User: I have a nanobody designed against a YybH family protein from Actinomycetes. How does it sit?

Target sequence: MSGVTDPATLPGVFADAFNSGDPAAVERLFEPGAVFVTEPGHLVSGAGRRQATGDFLRLGVPIAITLRHSYVSDDIALLIGDFVIAGTGPGGDPVHIEGTATDVARRGADGCWRYVIDNPPGTDR

Starting nanobody: QVQLVESGGGLVQAGGSLRLSCAASGFTFDVWRMEWYRQAPGKEREGERVASISGHGTRYADSVKGRFTISRDNAKNTVYLQMNSLKPEDTAVYYCNVGSPFGLKFRYPYWGQGTQVTVSA

Folding the sequences together gives this model.
């Protein structure tokens, strides 16, 4: 898979990877040290972050992301996007998760942008 | 597949105590907020969230504050609800579940059978 060279495309590439259901495809879009905010004020990293991503993938419900803003300074990007995870989950129950994420990506030495902070709660208290 | 198995319910006199357990599997237990809900007769399953526990600590509904204590054992993938000073109005089927991620409108689609708590006057 080719790396992401334009940080503004990273949310769309993430949505495609998420919707493929392939954990490895999703993981490649994150730095190994990246953190994931599970609720305001609380984060996980490392194996915990990878496992949390897997929990969402097991829902089998697609994500849609609309990039609202992309702010880039050198090798750092702040990506603000509206996301919706909606559909029919396991057992036929409805799933609807939505919010505005404030994510941070970084350009690596290989020229590829990867998430370093995945913050779906955004500015929630 | 996510599984949630509640146990520890029963019939108890008012003023008594019960300890509920919820064994969880199929998801990363220690990452997510866990919650206890109760469904009183004639109410929807998600009728009242009575307690929650996360990395930020615990929260309780006003109706049970001071009487119920939620705790978790991450090594056993188990969440507990210690219920003291029980009242007849605590009579309900109790369910555990994963709390909505990000605090949003998400109802985790997996539910166990629940465990019946009946408090006699």
């Amino acid at each position: 898979m080719s790396g992401v060279t334009d940080p503004a495309t990273l949310p769309g590439v993430f949505a495609d990877a998420f919707n493929s259901g392939d954990p490895a495809a999703v993981e490649r879009l994150f730095e190994p040290g990246a953190v994931f905010v599970t609720e305001p004020g609380h984060l996980v990293s490392g194996a915990g972050r990878r496992q949390a991503t897997g929990d969402f993938l097991r829902l089998g419900v697609p994500i849609a992301i609309t990039l609202r803003h992309s702010y880039v300074s050198d090798d750092i990007a702040l990506l603000i996007g509206d996301f919706v995870i909606a559909g029919t989950g396991p057992g036929g129950d409805p799933v609807h998760i939505e919010g505005t994420a404030t994510d941070v990506a970084r350009r690596g030495a290989d020229g590829c942008w990867r998430y370093v902070i995945d913050n779906p709660p955004g500015t929630d208290r | 597949q996510v599984q949630l198995v509640e146990s520890g319910g029963g019939l108890v006199q008012a003023g008594g105590s019960l300890r509920l357990s919820c064994a969880a599997s199929g998801f990363t237990f220690d990452v997510w907020r866990m919650e206890w809900y109760r469904q009183a007769p004639g109410k929807e399953r998600e009728g009242e969230r009575v307690a929650s526990i996360s990395g930020h600590g615990t929260r309780y509904a006003d109706s049970v504050k001071g009487r119920f204590t939620i705790s978790r054992d991450n090594a056993k993938n188990t969440v507990y609800l210690q219920m003291n000073s029980l009242k007849p109005e605590d009579t309900a089927v109790y369910y555990c579940n994963v709390g909505s991620p990000f605090g949003l409108k998400f109802r985790y689609p997996y539910w166990g059978q629940g465990t019946q708590v009946t408090v006699s006057a």

Advisor: Every structure and change in binding here comes from computation, not experiment. Residues are numbered sequentially along each chain.

In CDR1, Thr28 and Trp32 hydrogen-bond to Asp55 on a target helix, while Arg33 forms a salt bridge with the target's Glu39. CDR2 adds Ser54 and His56 along that same target strand. In CDR3, Phe102 nestles into a hydrophobic target patch that includes Phe36, Phe56, Ile97 and Pro120.

User: Taking this as the parent, what do V31T, G55R, F106Y and P109Y do together?

Advisor: They are predicted to destabilize the complex. The variant has no reliable pose, so its contacts are unknown. In the parent, Phe106 rests on target Val95 and Ile97, and Pro109 on target Asp93. Added polarity or bulk might disturb that fit, but no single substitution can be blamed.

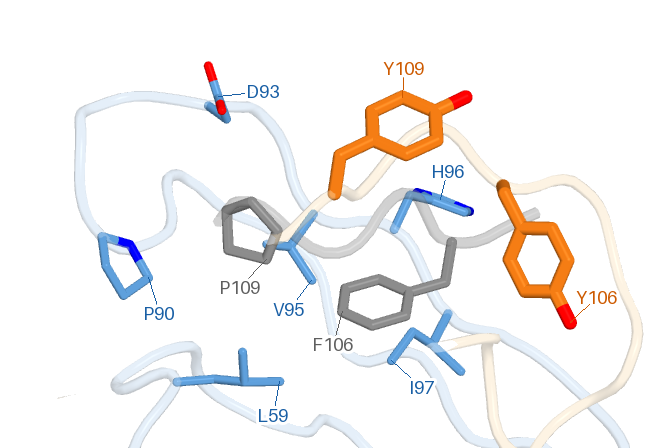
P109Y and F106Y laid onto the parent's pose near target Asp93, Val95 and Ile97, with old side chains gray, new ones orange and target residues blue. Here and below, any dashes link polar atoms that lie close in one sampled model; the discussion ignores those that don't recur across predictions.

User: And F27R, T28G, V31S and P101Q?

Advisor: This set is also predicted to destabilize the complex, leaving the pose uncertain. It removes Thr28's hydroxyl, a partner for target Asp55, and the Pro101 ring that lies against target Phe56. Either loss could matter, as could the other substitutions.

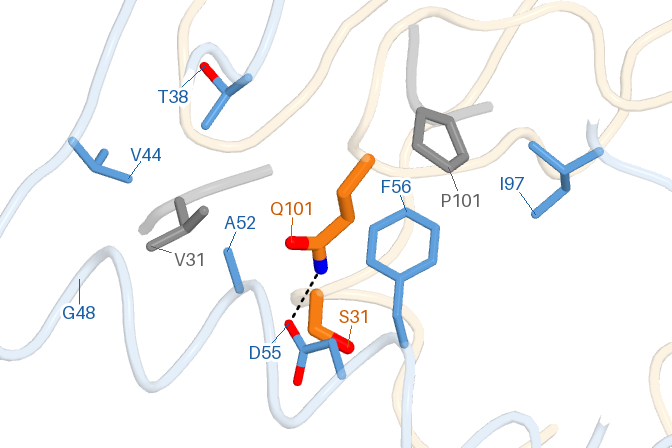
P101Q and V31S, with target Thr38, Ala52, Asp55 and Phe56.

User: What about G55P alone?

Advisor: Predicted stability stays about the same. Glycine only grazes target His42, whereas proline packs against it. However, the binder's neighboring His56 loses its hydrogen bond to that residue's backbone, perhaps cancelling the gain.

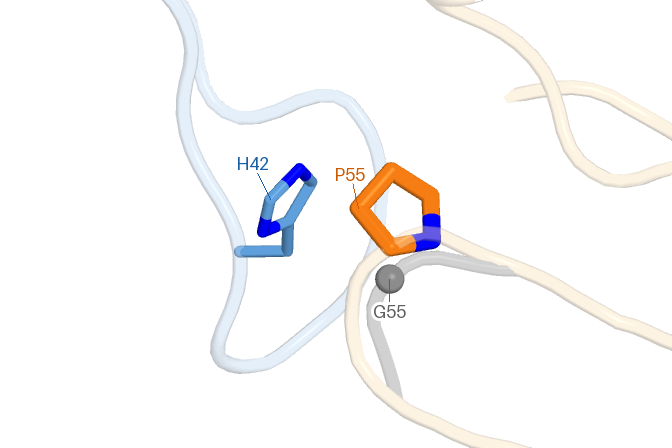
G55P beside target His42.

User: How does R107Q fare?

Advisor: It is predicted to make little difference. Arg107 just brushes target Pro94, and glutamine finds no lasting partner. The binder's Ser54 and His56 each lose a hydrogen bond, at no apparent cost.

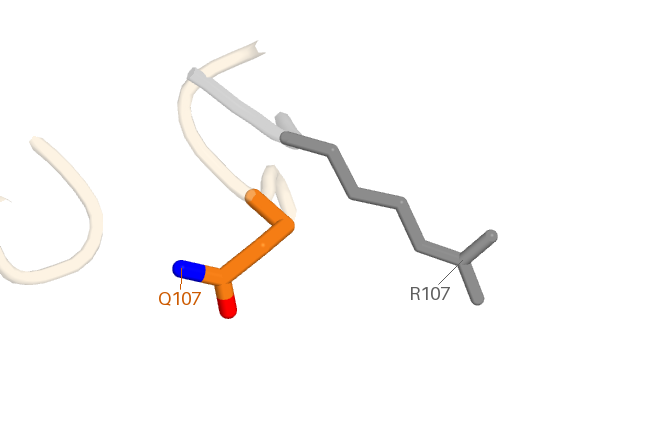
R107Q, with no target residue close enough to draw.

User: And R107K, which keeps the charge?

Advisor: Again the complex is predicted to be about as stable. Lysine skims target Pro94 as arginine does, suggesting that this position contributes little in this pose.

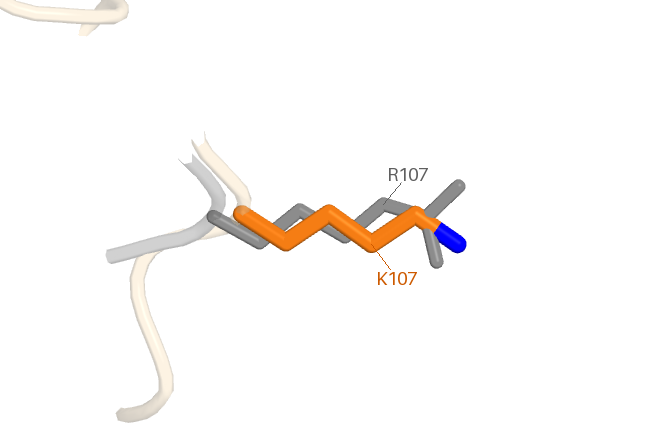
R107K, with no target residue within drawing range.

User: What happens with T28N?

Advisor: Predicted stability is essentially unchanged. The nanobody adopts a different pose, in which Asn28 keeps none of threonine's contacts with target Gln51 and Asp55. The contacts don't explain why that costs nothing. The starting design remains the parent.

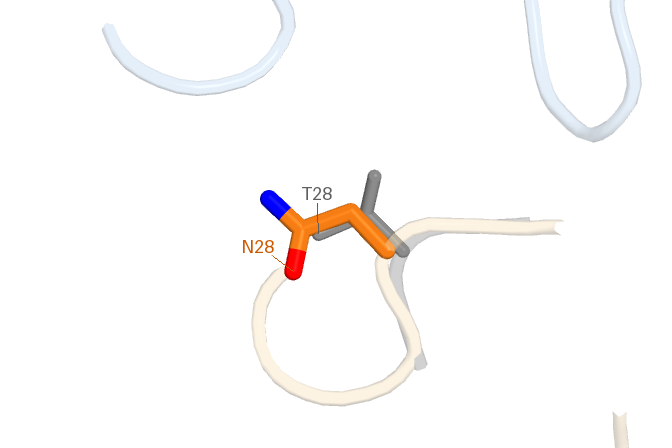
T28N, with the parent laid onto the new pose and no target residue near enough to show.

User: Suppose CDR3 takes S100L, F102K, K105Y and R107Q.

Advisor: The combination is predicted to stabilize the complex, and it becomes the parent. The pose shifts. Phe102's extensive packing and its backbone hydrogen bonding to target Thr38 disappear, and Lys102 merely grazes target Glu98. Leu100 and Tyr105 make no consistent contact, and Gln107 only brushes target Pro94.

Elsewhere, the binder's Leu104 replaces Phe106 against target Ile97, and Val31 settles on target Ala52. These contacts hardly explain the gain, and no one substitution can take the credit.

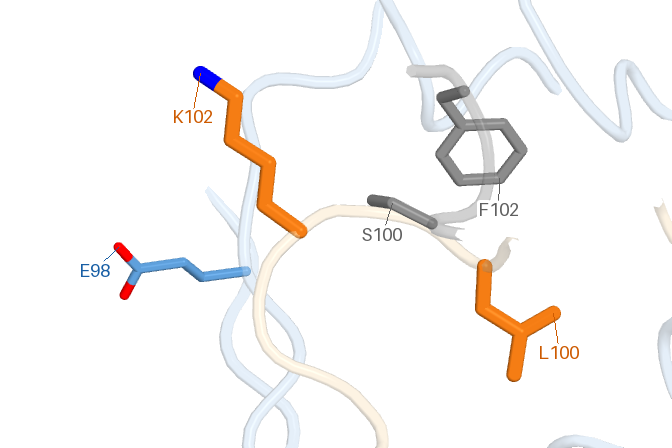
F102K and S100L near target Glu98, with the previous binder laid onto the new pose.

User: What does Y110N do to this parent?

Advisor: It is predicted to leave stability about where it is. Tyr110 now has only a glancing contact with target Asp93, so little is lost when asparagine makes none. The binder's Pro101 trades target Ile97 for Pro120 and Pro121.

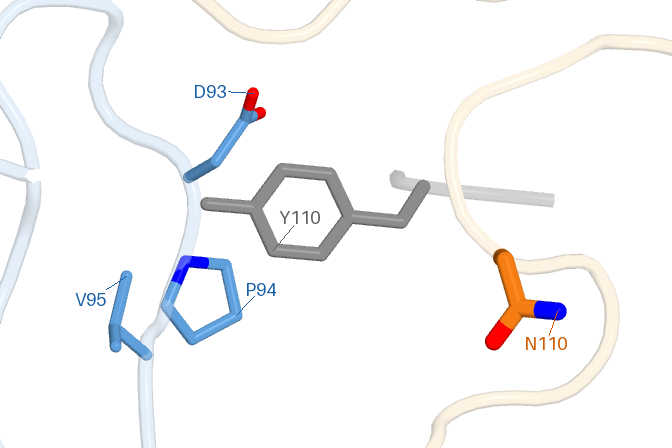
Y110N, with target Asp93, Pro94 and Val95.

User: And T28I?

Advisor: That is predicted to destabilize the complex severely, and no trustworthy pose emerges. Isoleucine is branched like threonine, but bulkier and without a hydroxyl. A plausible reading is that a nonpolar group fits poorly beside the carboxylate of target Asp55, to which Thr28 hydrogen-bonds.

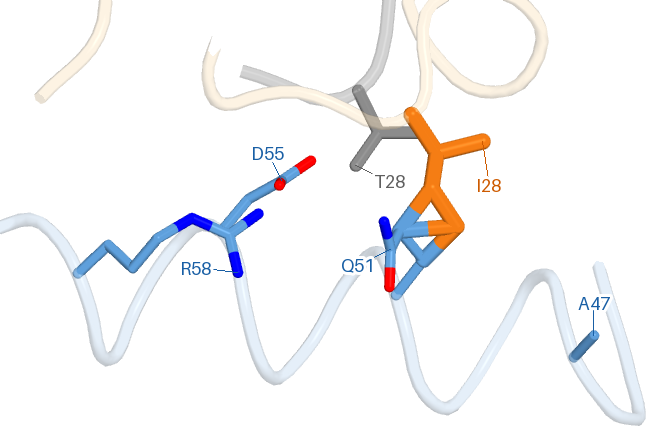
T28I, with target Gln51, Asp55 and Arg58.

User: What about Y110L?

Advisor: No appreciable change is predicted. Leucine, like asparagine, gives up the faint touch on target Asp93, while the binder's Lys102 reaches target Asp124. Position 110 seems to tolerate both polar and nonpolar side chains. Neither replacement is kept.

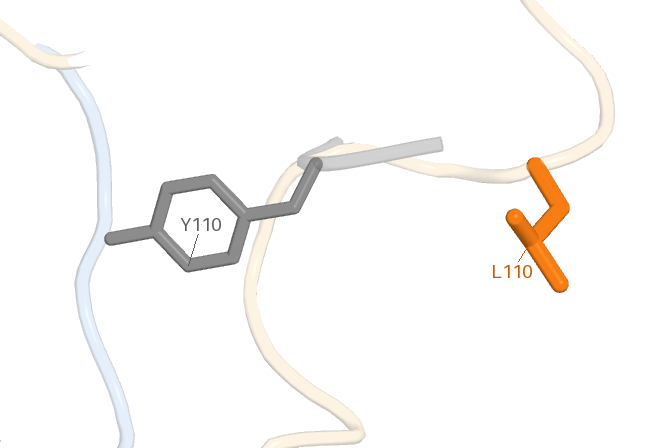
Y110L, with the parent laid onto the new pose and no target residue close enough to draw.

User: How about F106R?

Advisor: It is predicted to stabilize the complex greatly, making this variant the parent. Phe106 has no persistent contact in the outgoing parent, and arginine only just reaches target Asp93. The charges are complementary, but no salt bridge appears.

The larger changes are nearby: Leu100 takes over target Ile97 from Pro101 and Leu104, and Pro101 packs against target Phe36 and Thr38. Replacing an idle hydrophobic ring with a charged group may let CDR3 seat better.

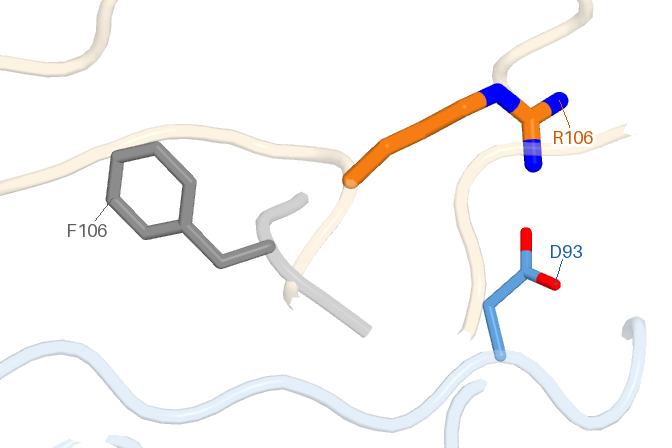
F106R near target Asp93, with the previous binder laid onto the new pose.

User: What does S54G do?

Advisor: The prediction is that it destabilizes the complex, so serine stays. Its hydroxyl hydrogen-bonds to target Glu39, which glycine scarcely reaches. The binder's Pro101 also leaves target Phe36 and Thr38. Since that hydrogen bond vanishes harmlessly with R107Q, the lost packing or glycine's flexibility may share responsibility.

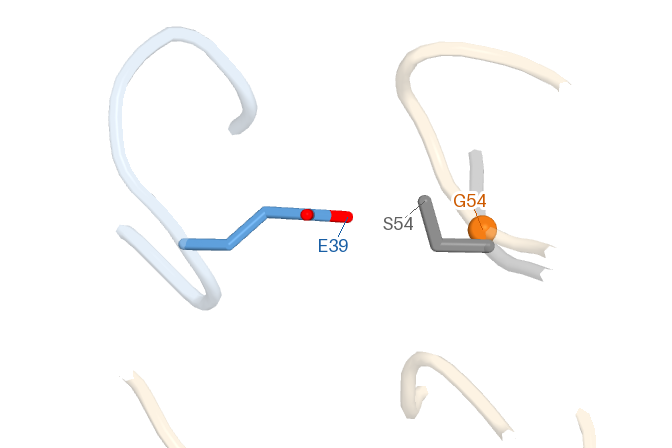
S54G beside target Glu39.

User: What if T28N is made on the current parent?

Advisor: Here it is predicted to stabilize the complex, and it is carried forward. Asn28 keeps threonine's hydrogen bonds to target Asp55, packs against that residue, and adds a hydrogen bond to the backbone of target Gln51. Its amide apparently suits this helix well enough to outweigh some contacts lost by the binder's His56. The same substitution is neutral in the starting design, so its value depends on the rest of the binder.

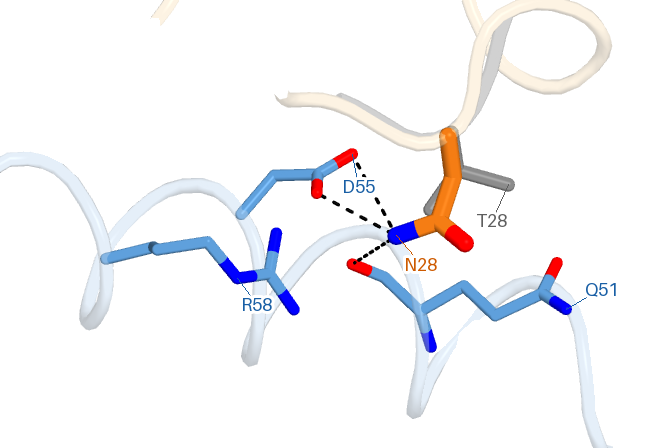
T28N, with target Gln51, Asp55 and Arg58.

User: And going back to arginine with Q107R?

Advisor: The reversal is predicted to destabilize the complex sharply. Gln107 now packs on target His96 and hydrogen-bonds to its backbone, while arginine holds no contact. The binder's Pro101, Lys102 and Tyr105 lose packing too. Although interchangeable with arginine at the start, glutamine seems to help anchor CDR3 in its present arrangement.

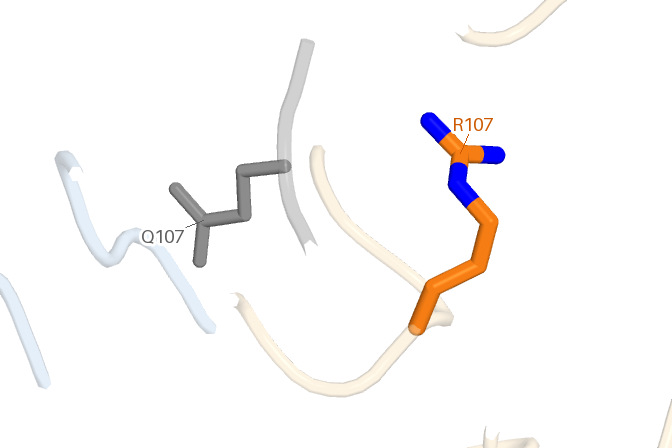
Q107R, with the parent laid onto the new pose and no target residue within drawing range.

User: What about P101L?

Advisor: Leucine is predicted to destabilize the complex. Pro101 fits among target Phe36, Thr38, Phe56, Pro120 and Pro121, whereas leucine lies against target Leu59 in a shifted pose. The binder's Lys102 also loses much of its packing. Hydrophobicity alone appears insufficient, and proline's compact ring and constrained backbone probably matter.

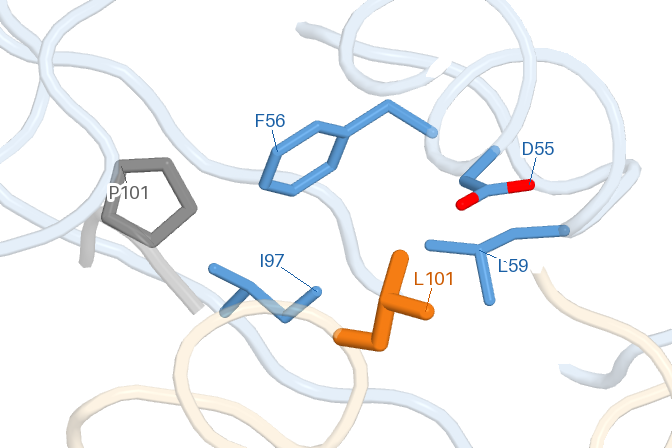
P101L near target Phe56, Leu59 and Ile97, with the parent laid onto the new pose.

User: Position 102 began as phenylalanine. What does K102F do?

Advisor: It is predicted to destabilize the complex heavily. Lys102 runs along target Glu98, Gly99 and Pro120 and forms a salt bridge with target Asp124. Phenylalanine cannot supply that charge, and it does not regain its original packing. Pro101 now occupies much of that patch, so position 102 presumably faces acidic surroundings that suit lysine better.

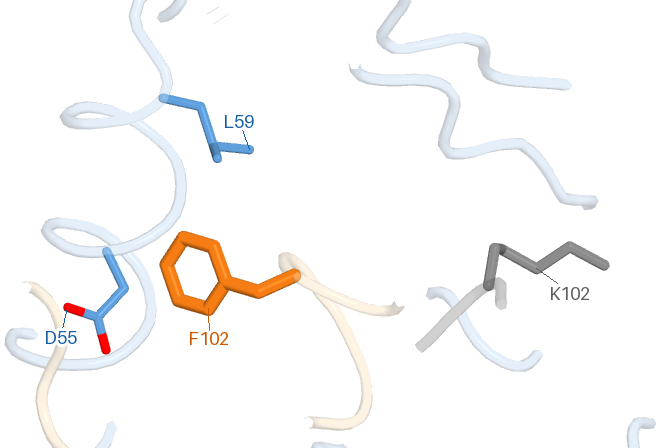
K102F, with target Asp55 and Leu59 and the parent laid onto the new pose.

User: And P101E?

Advisor: A large destabilization of the complex is predicted, with no dependable pose. Glutamate gives up proline's ring and would bring a negative charge to a mostly nonpolar patch near target Glu39 and Asp124. That mismatch may be why it fares worse than leucine.

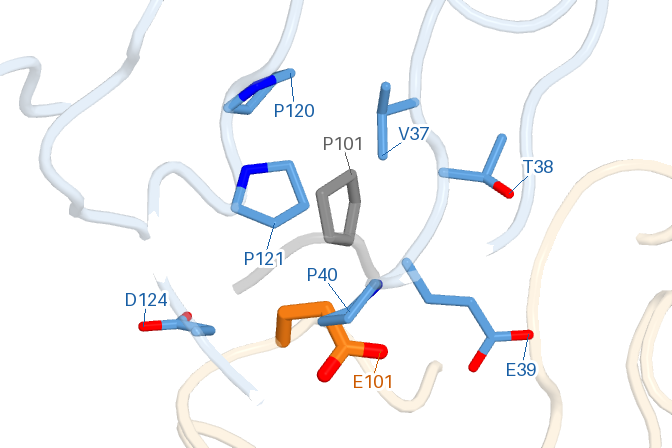
P101E, with target Thr38, Glu39, Pro120, Pro121 and Asp124.

User: What about F27Y, N28Y, K102Y and Q107M together?

Advisor: Together they are predicted to destabilize the complex markedly, and the pose cannot be placed with confidence. Phe27 only grazes target Asp55, but Asn28, Lys102 and Gln107 all make polar contacts that depend on the side chains being replaced. The result agrees with the single substitutions at those positions, though it cannot apportion the loss.

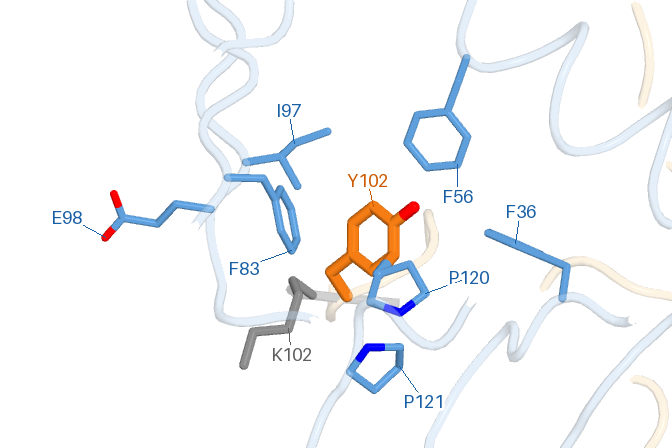
K102Y, with target Phe36, Phe56, Ile97, Glu98 and Pro120.

User: Which design is best overall, and what does this target want?

Advisor: The best carries T28N, S100L, F102K, K105Y, F106R and R107Q. It is predicted to form a far more stable complex than the starting design, although confidence in its modelled interface is only moderate.

Final nanobody: QVQLVESGGGLVQAGGSLRLSCAASGFNFDVWRMEWYRQAPGKEREGERVASISGHGTRYADSVKGRFTISRDNAKNTVYLQMNSLKPEDTAVYYCNVGLPKGLYRQYPYWGQGTQVTVSA

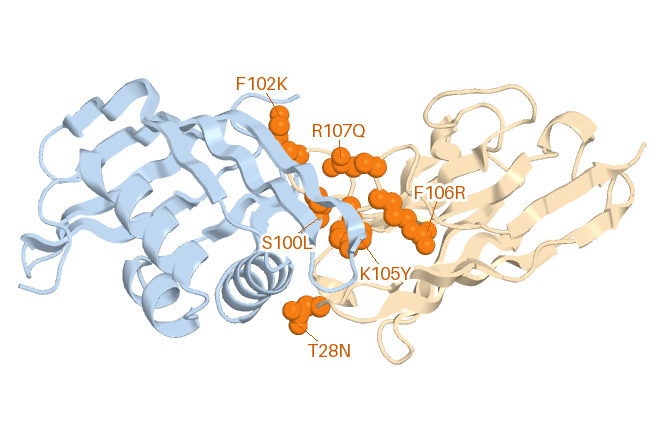
The final complex, with the target pale blue, the binder pale orange and side chains that differ from the start as orange spheres.

The predictions favor a hydrophobic center with polar anchors around it. The binder's Trp32 and Pro101 cover target Phe36, Thr38 and Phe56, and Leu100 covers target Ile97. Of these, only position 101 is varied alone, and it prefers proline to leucine or glutamate.

Around that center, the predictions favor a small hydrogen-bonding side chain at binder position 28, ideally asparagine, for target Gln51 and Asp55. They also favor lysine at 102 for target Asp124, glutamine at 107 for the backbone of target His96, and arginine over phenylalanine at 106. Arg33 pairs with target Glu39, though its importance is untested. Position 110 appears tolerant.

In this arrangement, the predictions argue against a bulky nonpolar residue at 28, glycine at 54, a negative charge at 101, an aromatic ring at 102 and arginine at 107. Several of these preferences emerge only after CDR3 is rearranged, so they should be checked again whenever the pose changes.